An isoleucine on one of the target's helices is the landmark of this site, with side chains from both helices of our starting binder gathered around it. The target is a bacterial PTS EIIA type-2 domain-containing protein, and the design is a 63-residue minibinder. Every structure and outcome here is computed, not measured.

Here is the target: MKINDLLLKDAMIMDLQATDKKGAIDEMVAKLYEVGRISDIAVYKEGILAREAQTSTGLGDGIAMPHAKNQAVNEATVLFAKSKTGVDYEALDGQPTYLFFMIAAPEGANDTHLQALAALSRLLIDPEFVEKLKKAPTADAVQQLFAEAEVTKKRTDRCHNYRVSE

And here is our starting binder: DKDEKKIKLIIKILENMADLKEKMIKIFKRKGKMNEKEIKKLEKKLIKLFLIFIQELIDILNQ

In silico complex, binder last:
């Protein structure tokens, strides 16, 4: 799975205004509703809050990955949000959060949901990639970073042509 | 059936956690030398990502 297939450019928030966890969730959920990816703000927000209550998705290193599978989700989506000033997102390292990846998946879309979590985790563990995201000034720059990172795994492109029939 | 589907999801979670560990090993090799503070920060982030996958496993087992 490529994260760019789920990243909705029109849903990217390049200057998140909220300063606390509740406000950040409200702003991101409202954006998903605005762009038609969720059908009900309250229902989807309840799913996010229930998941956050289990274990915080504030990873530390300025990153959070709020996520929920929910009946209010119309289509699987990854929302990217960036805060210039930082959000008190109750991260386990006690530091502000600057980068958010909200993962919305339809009810029962377990494989898609898991694949998105896995693909993001492999990229966000890398501090060099995280620093590039922190410096990206536009939605287009964010999309380009994911495109470049996800192509690097395909260094054997010529070998893939030989396997089309398999 | 539903038991077979559960087992396949469990296996996928375990595979994703192993891939994440291998990614961390590659990061250590690429950097040459990371100081102890950087290493601990990376370890804490890995633990938090594992907790996300463990929660997904718990949710599957409770279905």
């Amino acid at each position: 799975m490529k994260i760019n297939d789920l990243l909705l450019k029109d849903a990217m928030i390049m200057d998140l205004q909220a300063t606390d966890k509740k406000g950040a969730i409200d702003e991101m959920v409202a954006k998903l509703y605005e762009v038609g990816r969720i059908s009900d703000i309250a229902v989807y927000k309840e799913g996010i809050l229930a998941r956050e209550a289990q274990t915080s998705t504030g990873l530390g290193d300025g990153i959070a990955m709020p996520h929920a599978k929910n009946q209010a989700v119309n289509e699987a989506t990854v929302l990217f949000a960036k805060s210039k000033t930082g959000v008190d997102y109750e991260a386990l390292d006690g530091q502000p959060t600057y980068l958010f990846f909200m993962i919305a998946a339809p009810e029962g879309a377990n494989d898609t949901h898991l694949q998105a979590l896995a693909a993001l985790s492999r990229l966000l563990i890398d501090p060099e990639f995280v620093e590039k995201l922190k410096k990206a000034p536009t939605a287009d720059a964010v999309q380009q970073l994911f495109a470049e990172a996800e192509v690097t795994k395909k260094r054997t492109d010529r070998c893939h042509n030989y396997r089309v029939s398999e | 059936d539903k038991d077979e589907k559960k087992i396949k999801l469990i296996i996928k979670i375990l595979e994703n956690m192993a891939d994440l560990k291998e990614k961390m090993i590659k990061i250590f090799k690429r950097k040459g030398k990371m100081n102890e503070k950087e290493i601990k920060k990376l370890e804490k982030k890995l633990i938090k990502l594992f907790l996300i996958f463990i929660q997904e496993l718990i949710d599957i087992l409770n279905q």

That isoleucine is I125. To one side the target offers acidic D126 and E128, and to the other a helical face running back to H113. We compare each variant with the template, meaning the best design so far.

## Variant 1

We begin with I13→M and E56→Q, and computed binding goes down sharply. Methionine keeps isoleucine's contact with target L114. Glutamine stays against target L117 but loses the hydrogen bond to H113. That bond is a plausible cause, though we cannot separate the swaps.

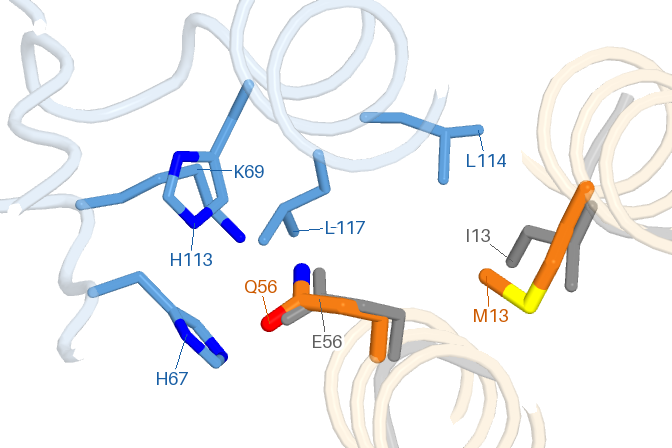
E56→Q and I13→M near target H113, L114 and L117, with old side chains gray, new ones orange and target residues blue. Here and below, any dashes link polar atoms that lie close in one sampled model; the text counts only contacts that most of the models share.

## Variant 2

With L42→F and L49→M, the ranking is about unchanged. Binder position 42 trades target I125 for P127, while methionine adds target L124 to leucine's contacts. Elsewhere, binder K31 loses its salt bridge to target E128, so gains and losses may cancel. We keep the template.

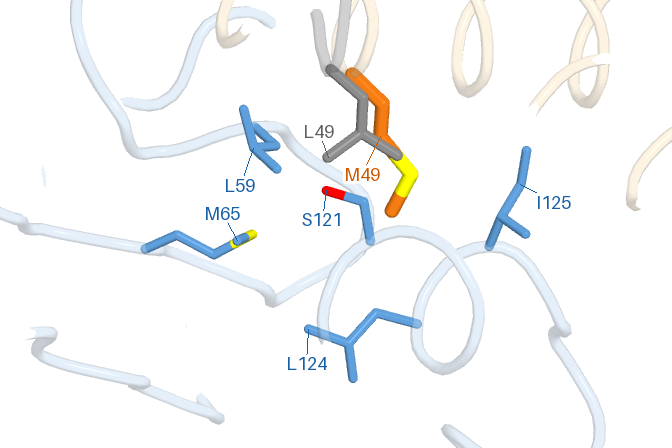
L49→M among target L59, S121, L124 and I125.

## Variant 3

Next, K23→R with Q55→L ranks far lower. In the template, K23 pairs with target D126, and Q55 lies against target R51 and Q54. Leucine may suit those polar neighbours poorly, but the variant cannot be placed reliably, so we have no new contacts to inspect.

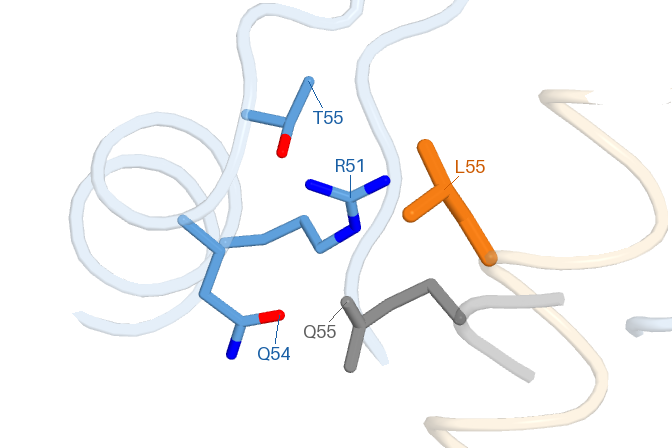
Q55→L beside target R51, Q54 and T55.

## Variant 4

Now take L9→H with K23→R. Computed binding goes up, and both swaps enter the template. Histidine keeps the contact with target N110 and also reaches L114. Arginine preserves the salt bridge to target D126 and, with its broad guanidinium group, adds a hydrogen bond to the backbone of R122. Either swap could be responsible. Since arginine is tolerated here, suspicion for the previous variant shifts toward Q55→L.

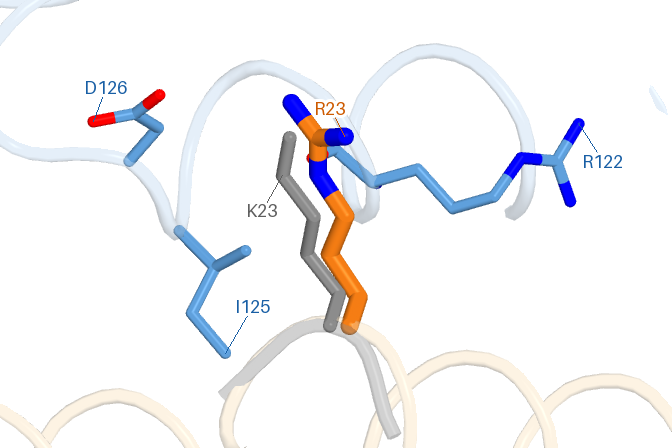
K23→R beside target R122, I125 and D126.

## Variant 5

N16→P and E56→D send computed binding far down, leaving no dependable model of the complex. The template's N16 rests on target A118, and its E56 hydrogen-bonds to target H113. Proline, lacking a backbone NH, may disrupt the binder's first helix, while aspartate may be too short to reach the histidine.

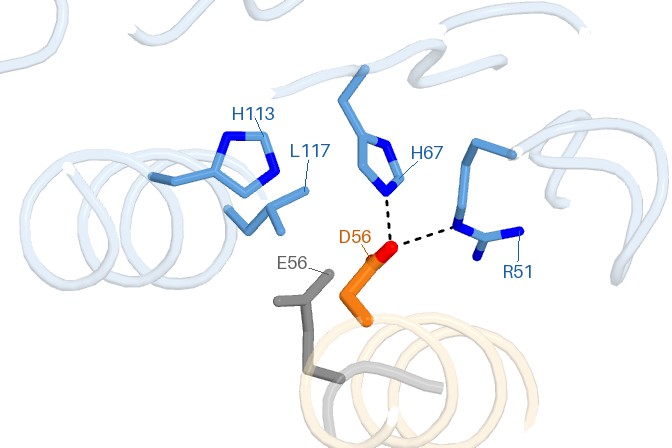
E56→D near target H67, H113 and L117.

## Variant 6

The variant carrying H9→F and D59→E ranks far lower. Beforehand, binder H9 meets target N110 and L114, while binder D59 only grazes target Q54. Phenylalanine removes histidine's polar nitrogens and glutamate lengthens the acid, but with the new placement uncertain, the cause stays open.

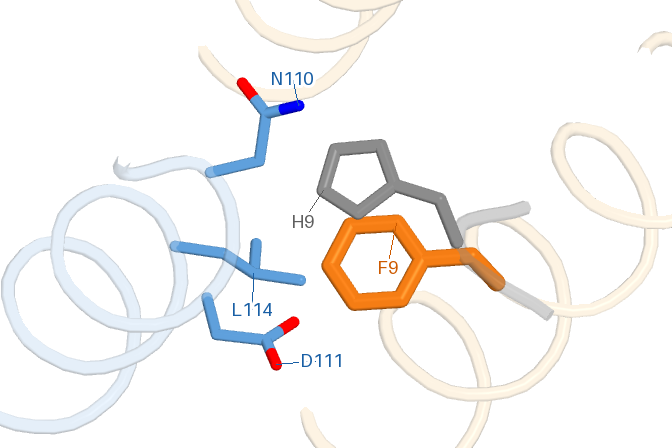
H9→F, overlaid on the earlier design's pose, with target N110, D111 and L114.

## Variant 7

When we make K45→L and L46→R, computed binding goes down. Leucine at 45 still touches target I125, but cannot make lysine's hydrogen bond to the backbone of target L124. Arginine at 46 gives up most of leucine's contact with I125. A charge beside that hydrophobic side chain may be unwelcome.

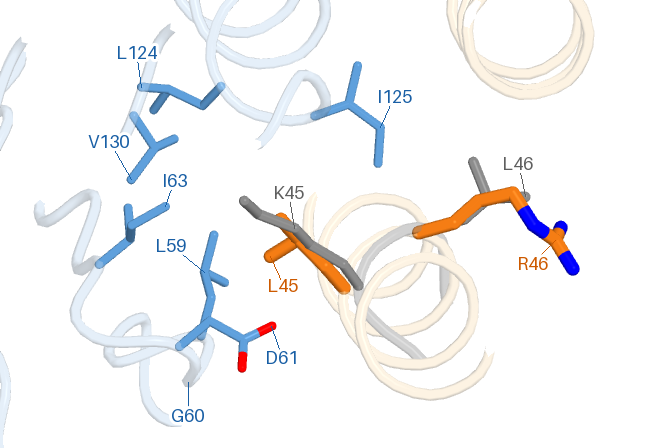
K45→L and L46→R near target D61, L124 and I125.

## Variant 8

L20→V together with D59→S ranks much lower. Binder L20 spans target S121, R122 and I125, and the shorter valine no longer reaches I125. Position 59 only brushes target Q54 either way. That points tentatively to valine, which is also a poorer helix former.

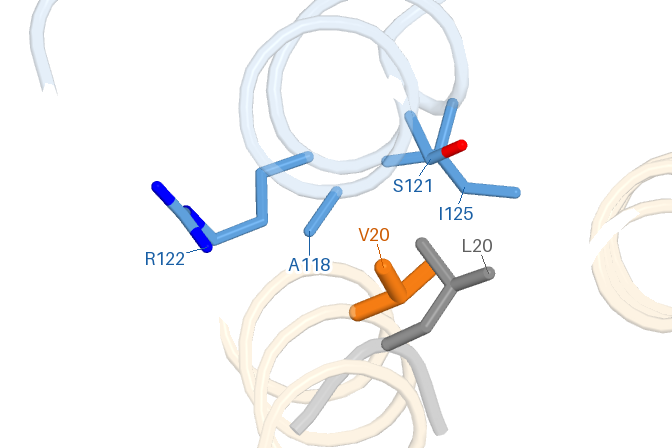
L20→V facing target S121, R122 and I125.

## Variant 9

With L42→Y and L49→F, the design ranks higher, and we carry both forward. Tyrosine rests against target P127, where leucine had only skimmed I125. Phenylalanine keeps target L59, S121 and I125 and adds M65 and L124, although binder K45 loses its backbone hydrogen bond.

Recall that variant 2 also reached target P127 and L124, with no net gain. Filling the hydrophobic patch out to M65 is therefore an attractive explanation, but neither swap is tested alone.

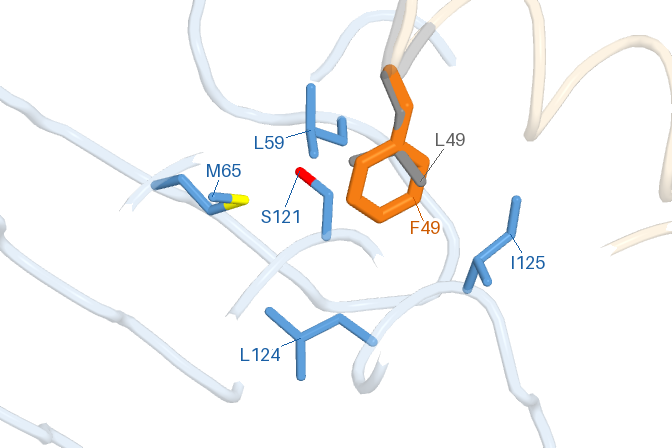
L49→F among target L59, M65, L124 and I125.

## Variant 10

Now come K48→V and Q55→L, and computed binding goes down. Valine keeps target L92 and adds L59. Leucine, however, loses glutamine's hydrogen bond to target Q54 and most of its contact with R51, and binder F49 slips off target M65. Both variants containing Q55→L have fallen, suggesting that this edge prefers a polar partner.

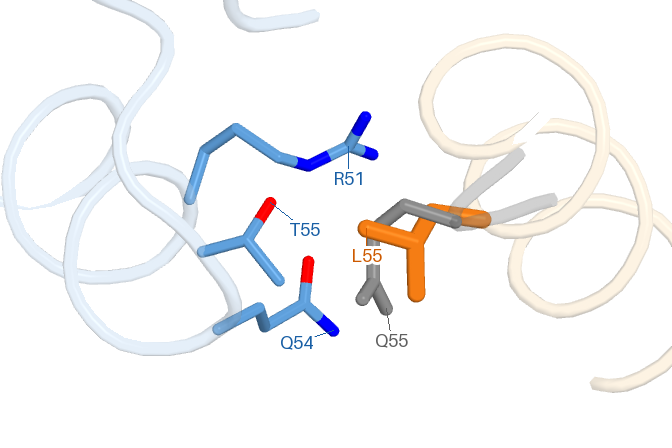
Q55→L alongside target R51, Q54 and T55.

## Variant 11

The pairing of N16→D and L46→S ranks lower. Aspartate keeps the contact with target A118, and serine actually meets target I125 more fully than leucine did, so the local contacts don't explain the drop. The cost may be indirect, as binder Y42 leaves target P127 and binder K45 leaves I125.

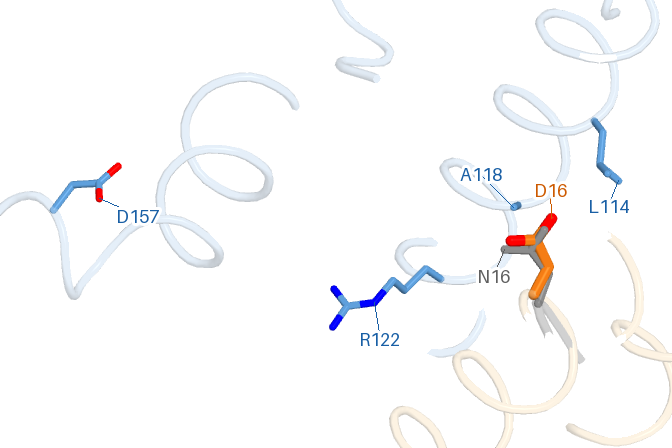
N16→D near target L114, A118 and R122.

## Variant 12

After R23→H and L51→M, computed binding holds roughly level, and the template stays. Histidine reproduces arginine's hydrogen bond to the backbone of target R122, while methionine, like leucine, hardly reaches target L92. Perhaps that bond matters more than which side chain donates it.

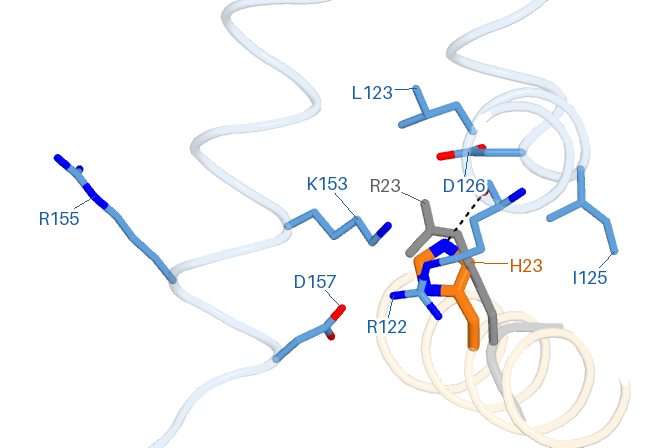
R23→H beside target R122, I125 and D126.

## Variant 13

L20→I and F53→Y take computed binding steeply down. Isoleucine loses contact with target R122. Binder F53 had nestled among target L114, L117, A118 and S121. Tyrosine hydrogen-bonds to S121 and the L117 backbone, but gives up most of that nonpolar contact, and salt bridges to target D111 and D61 disappear too. The new hydrogen bonds apparently cannot repay the disturbed fit.

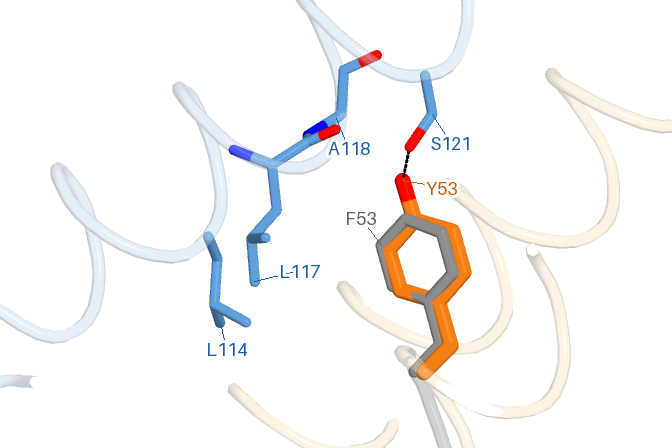
F53→Y among target L114, L117, A118 and S121.

## Variant 14

Combine D19→N with L51→R, and the variant ranks far lower. The binder now sits differently. Its D19 had formed a salt bridge with target R122, whereas neutral asparagine lands on target I125. Position 51, previously at the fringe of target L92, finds no consistent partner. Losing the charge pair may contribute, but the rearrangement makes blame hard to assign.

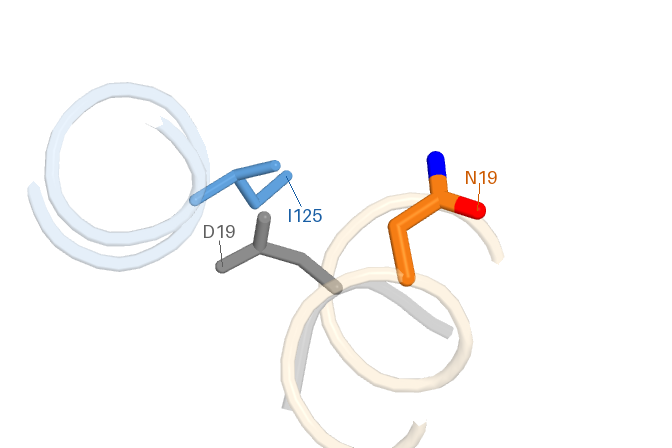
D19→N near target I125, with the old binder overlaid on the new pose.

## Variant 15

For L51→I and D59→I, computed binding goes down. Position 51 remains marginal to the interface. In the current template, D59 hydrogen-bonds to target Q54, which isoleucine's side chain cannot do. That loss could matter, as could putting two beta-branched residues into a helix.

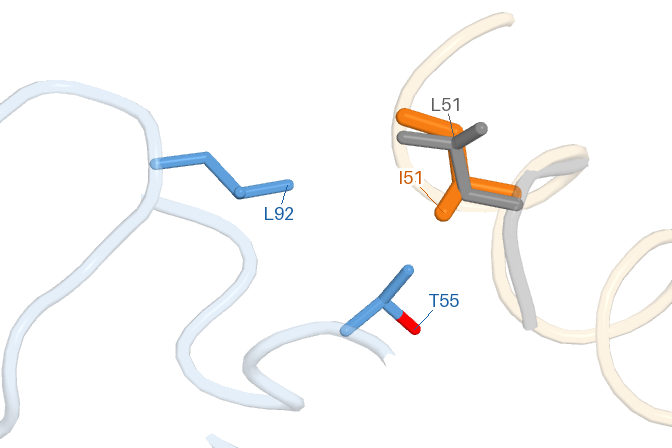
L51→I near target T55 and L92.

## Variant 16

L20→F with E56→Q ranks far lower. Phenylalanine retains leucine's partners, target S121, R122 and I125. Glutamine loses the bond to target H113 and shifts from L117 to L114, while binder F49 and I52 shed contacts as well. The missing bond echoes variant 1, though the bulky ring may also disturb the fit.

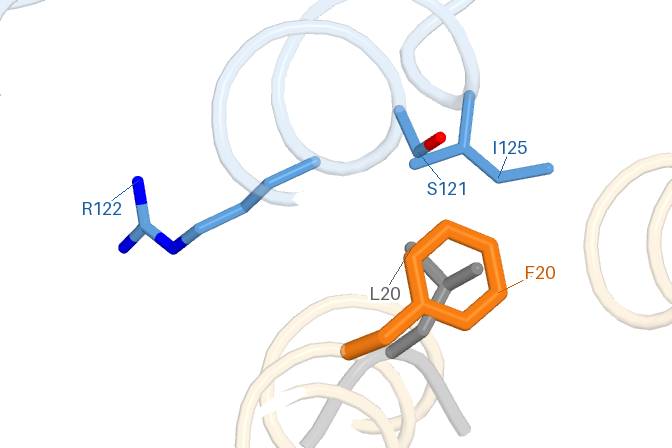
L20→F facing target S121, R122 and I125.

## What this target wants

Our best design is variant 9, which carries L9→H, K23→R, L42→Y and L49→F and ranks far higher than the start.

Here is its sequence: DKDEKKIKHIIKILENMADLKERMIKIFKRKGKMNEKEIKKYEKKLIKFFLIFIQELIDILNQ

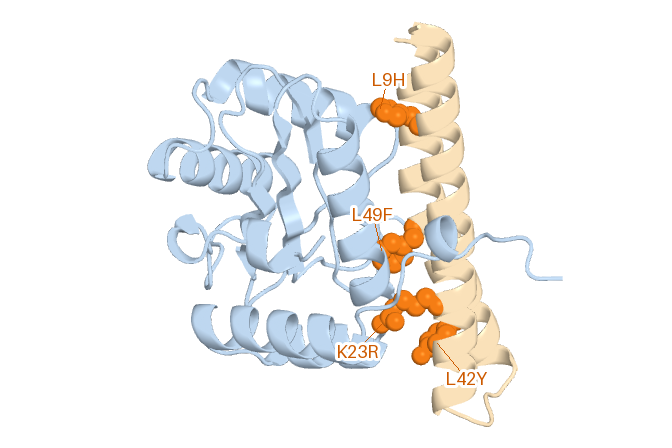
The final complex, with the target pale blue, the binder pale orange and side chains that differ from the start as orange spheres.

Since the swaps came in pairs, our lessons about single positions are inferences. The predictions favor a hydrophobic centre: leucine at binder position 20 against target I125, phenylalanine at 49 reaching target M65 and L124, isoleucine at 52 by target H67, and phenylalanine at 53 across target L114 and L117. Rings flank that centre, with tyrosine at 42 on target P127 and histidine at 9 on target N110.

Around it, they favor well-matched polar groups: glutamate at binder 56 for target H113, aspartate at 19 for target R122, a hydrogen-bond donor at 23 for that arginine's backbone, and glutamine at 55 and aspartate at 59 for target Q54. Binder K12, R30, K31 and K45 supply positive charges for the target's acidic rim.

The predictions argue against reshaping binder L20, neutralizing or shortening E56, and adding a hydroxyl to F53. They also disfavor hydrophobic residues at 55 and 59, polar ones at 46, and proline within the first helix.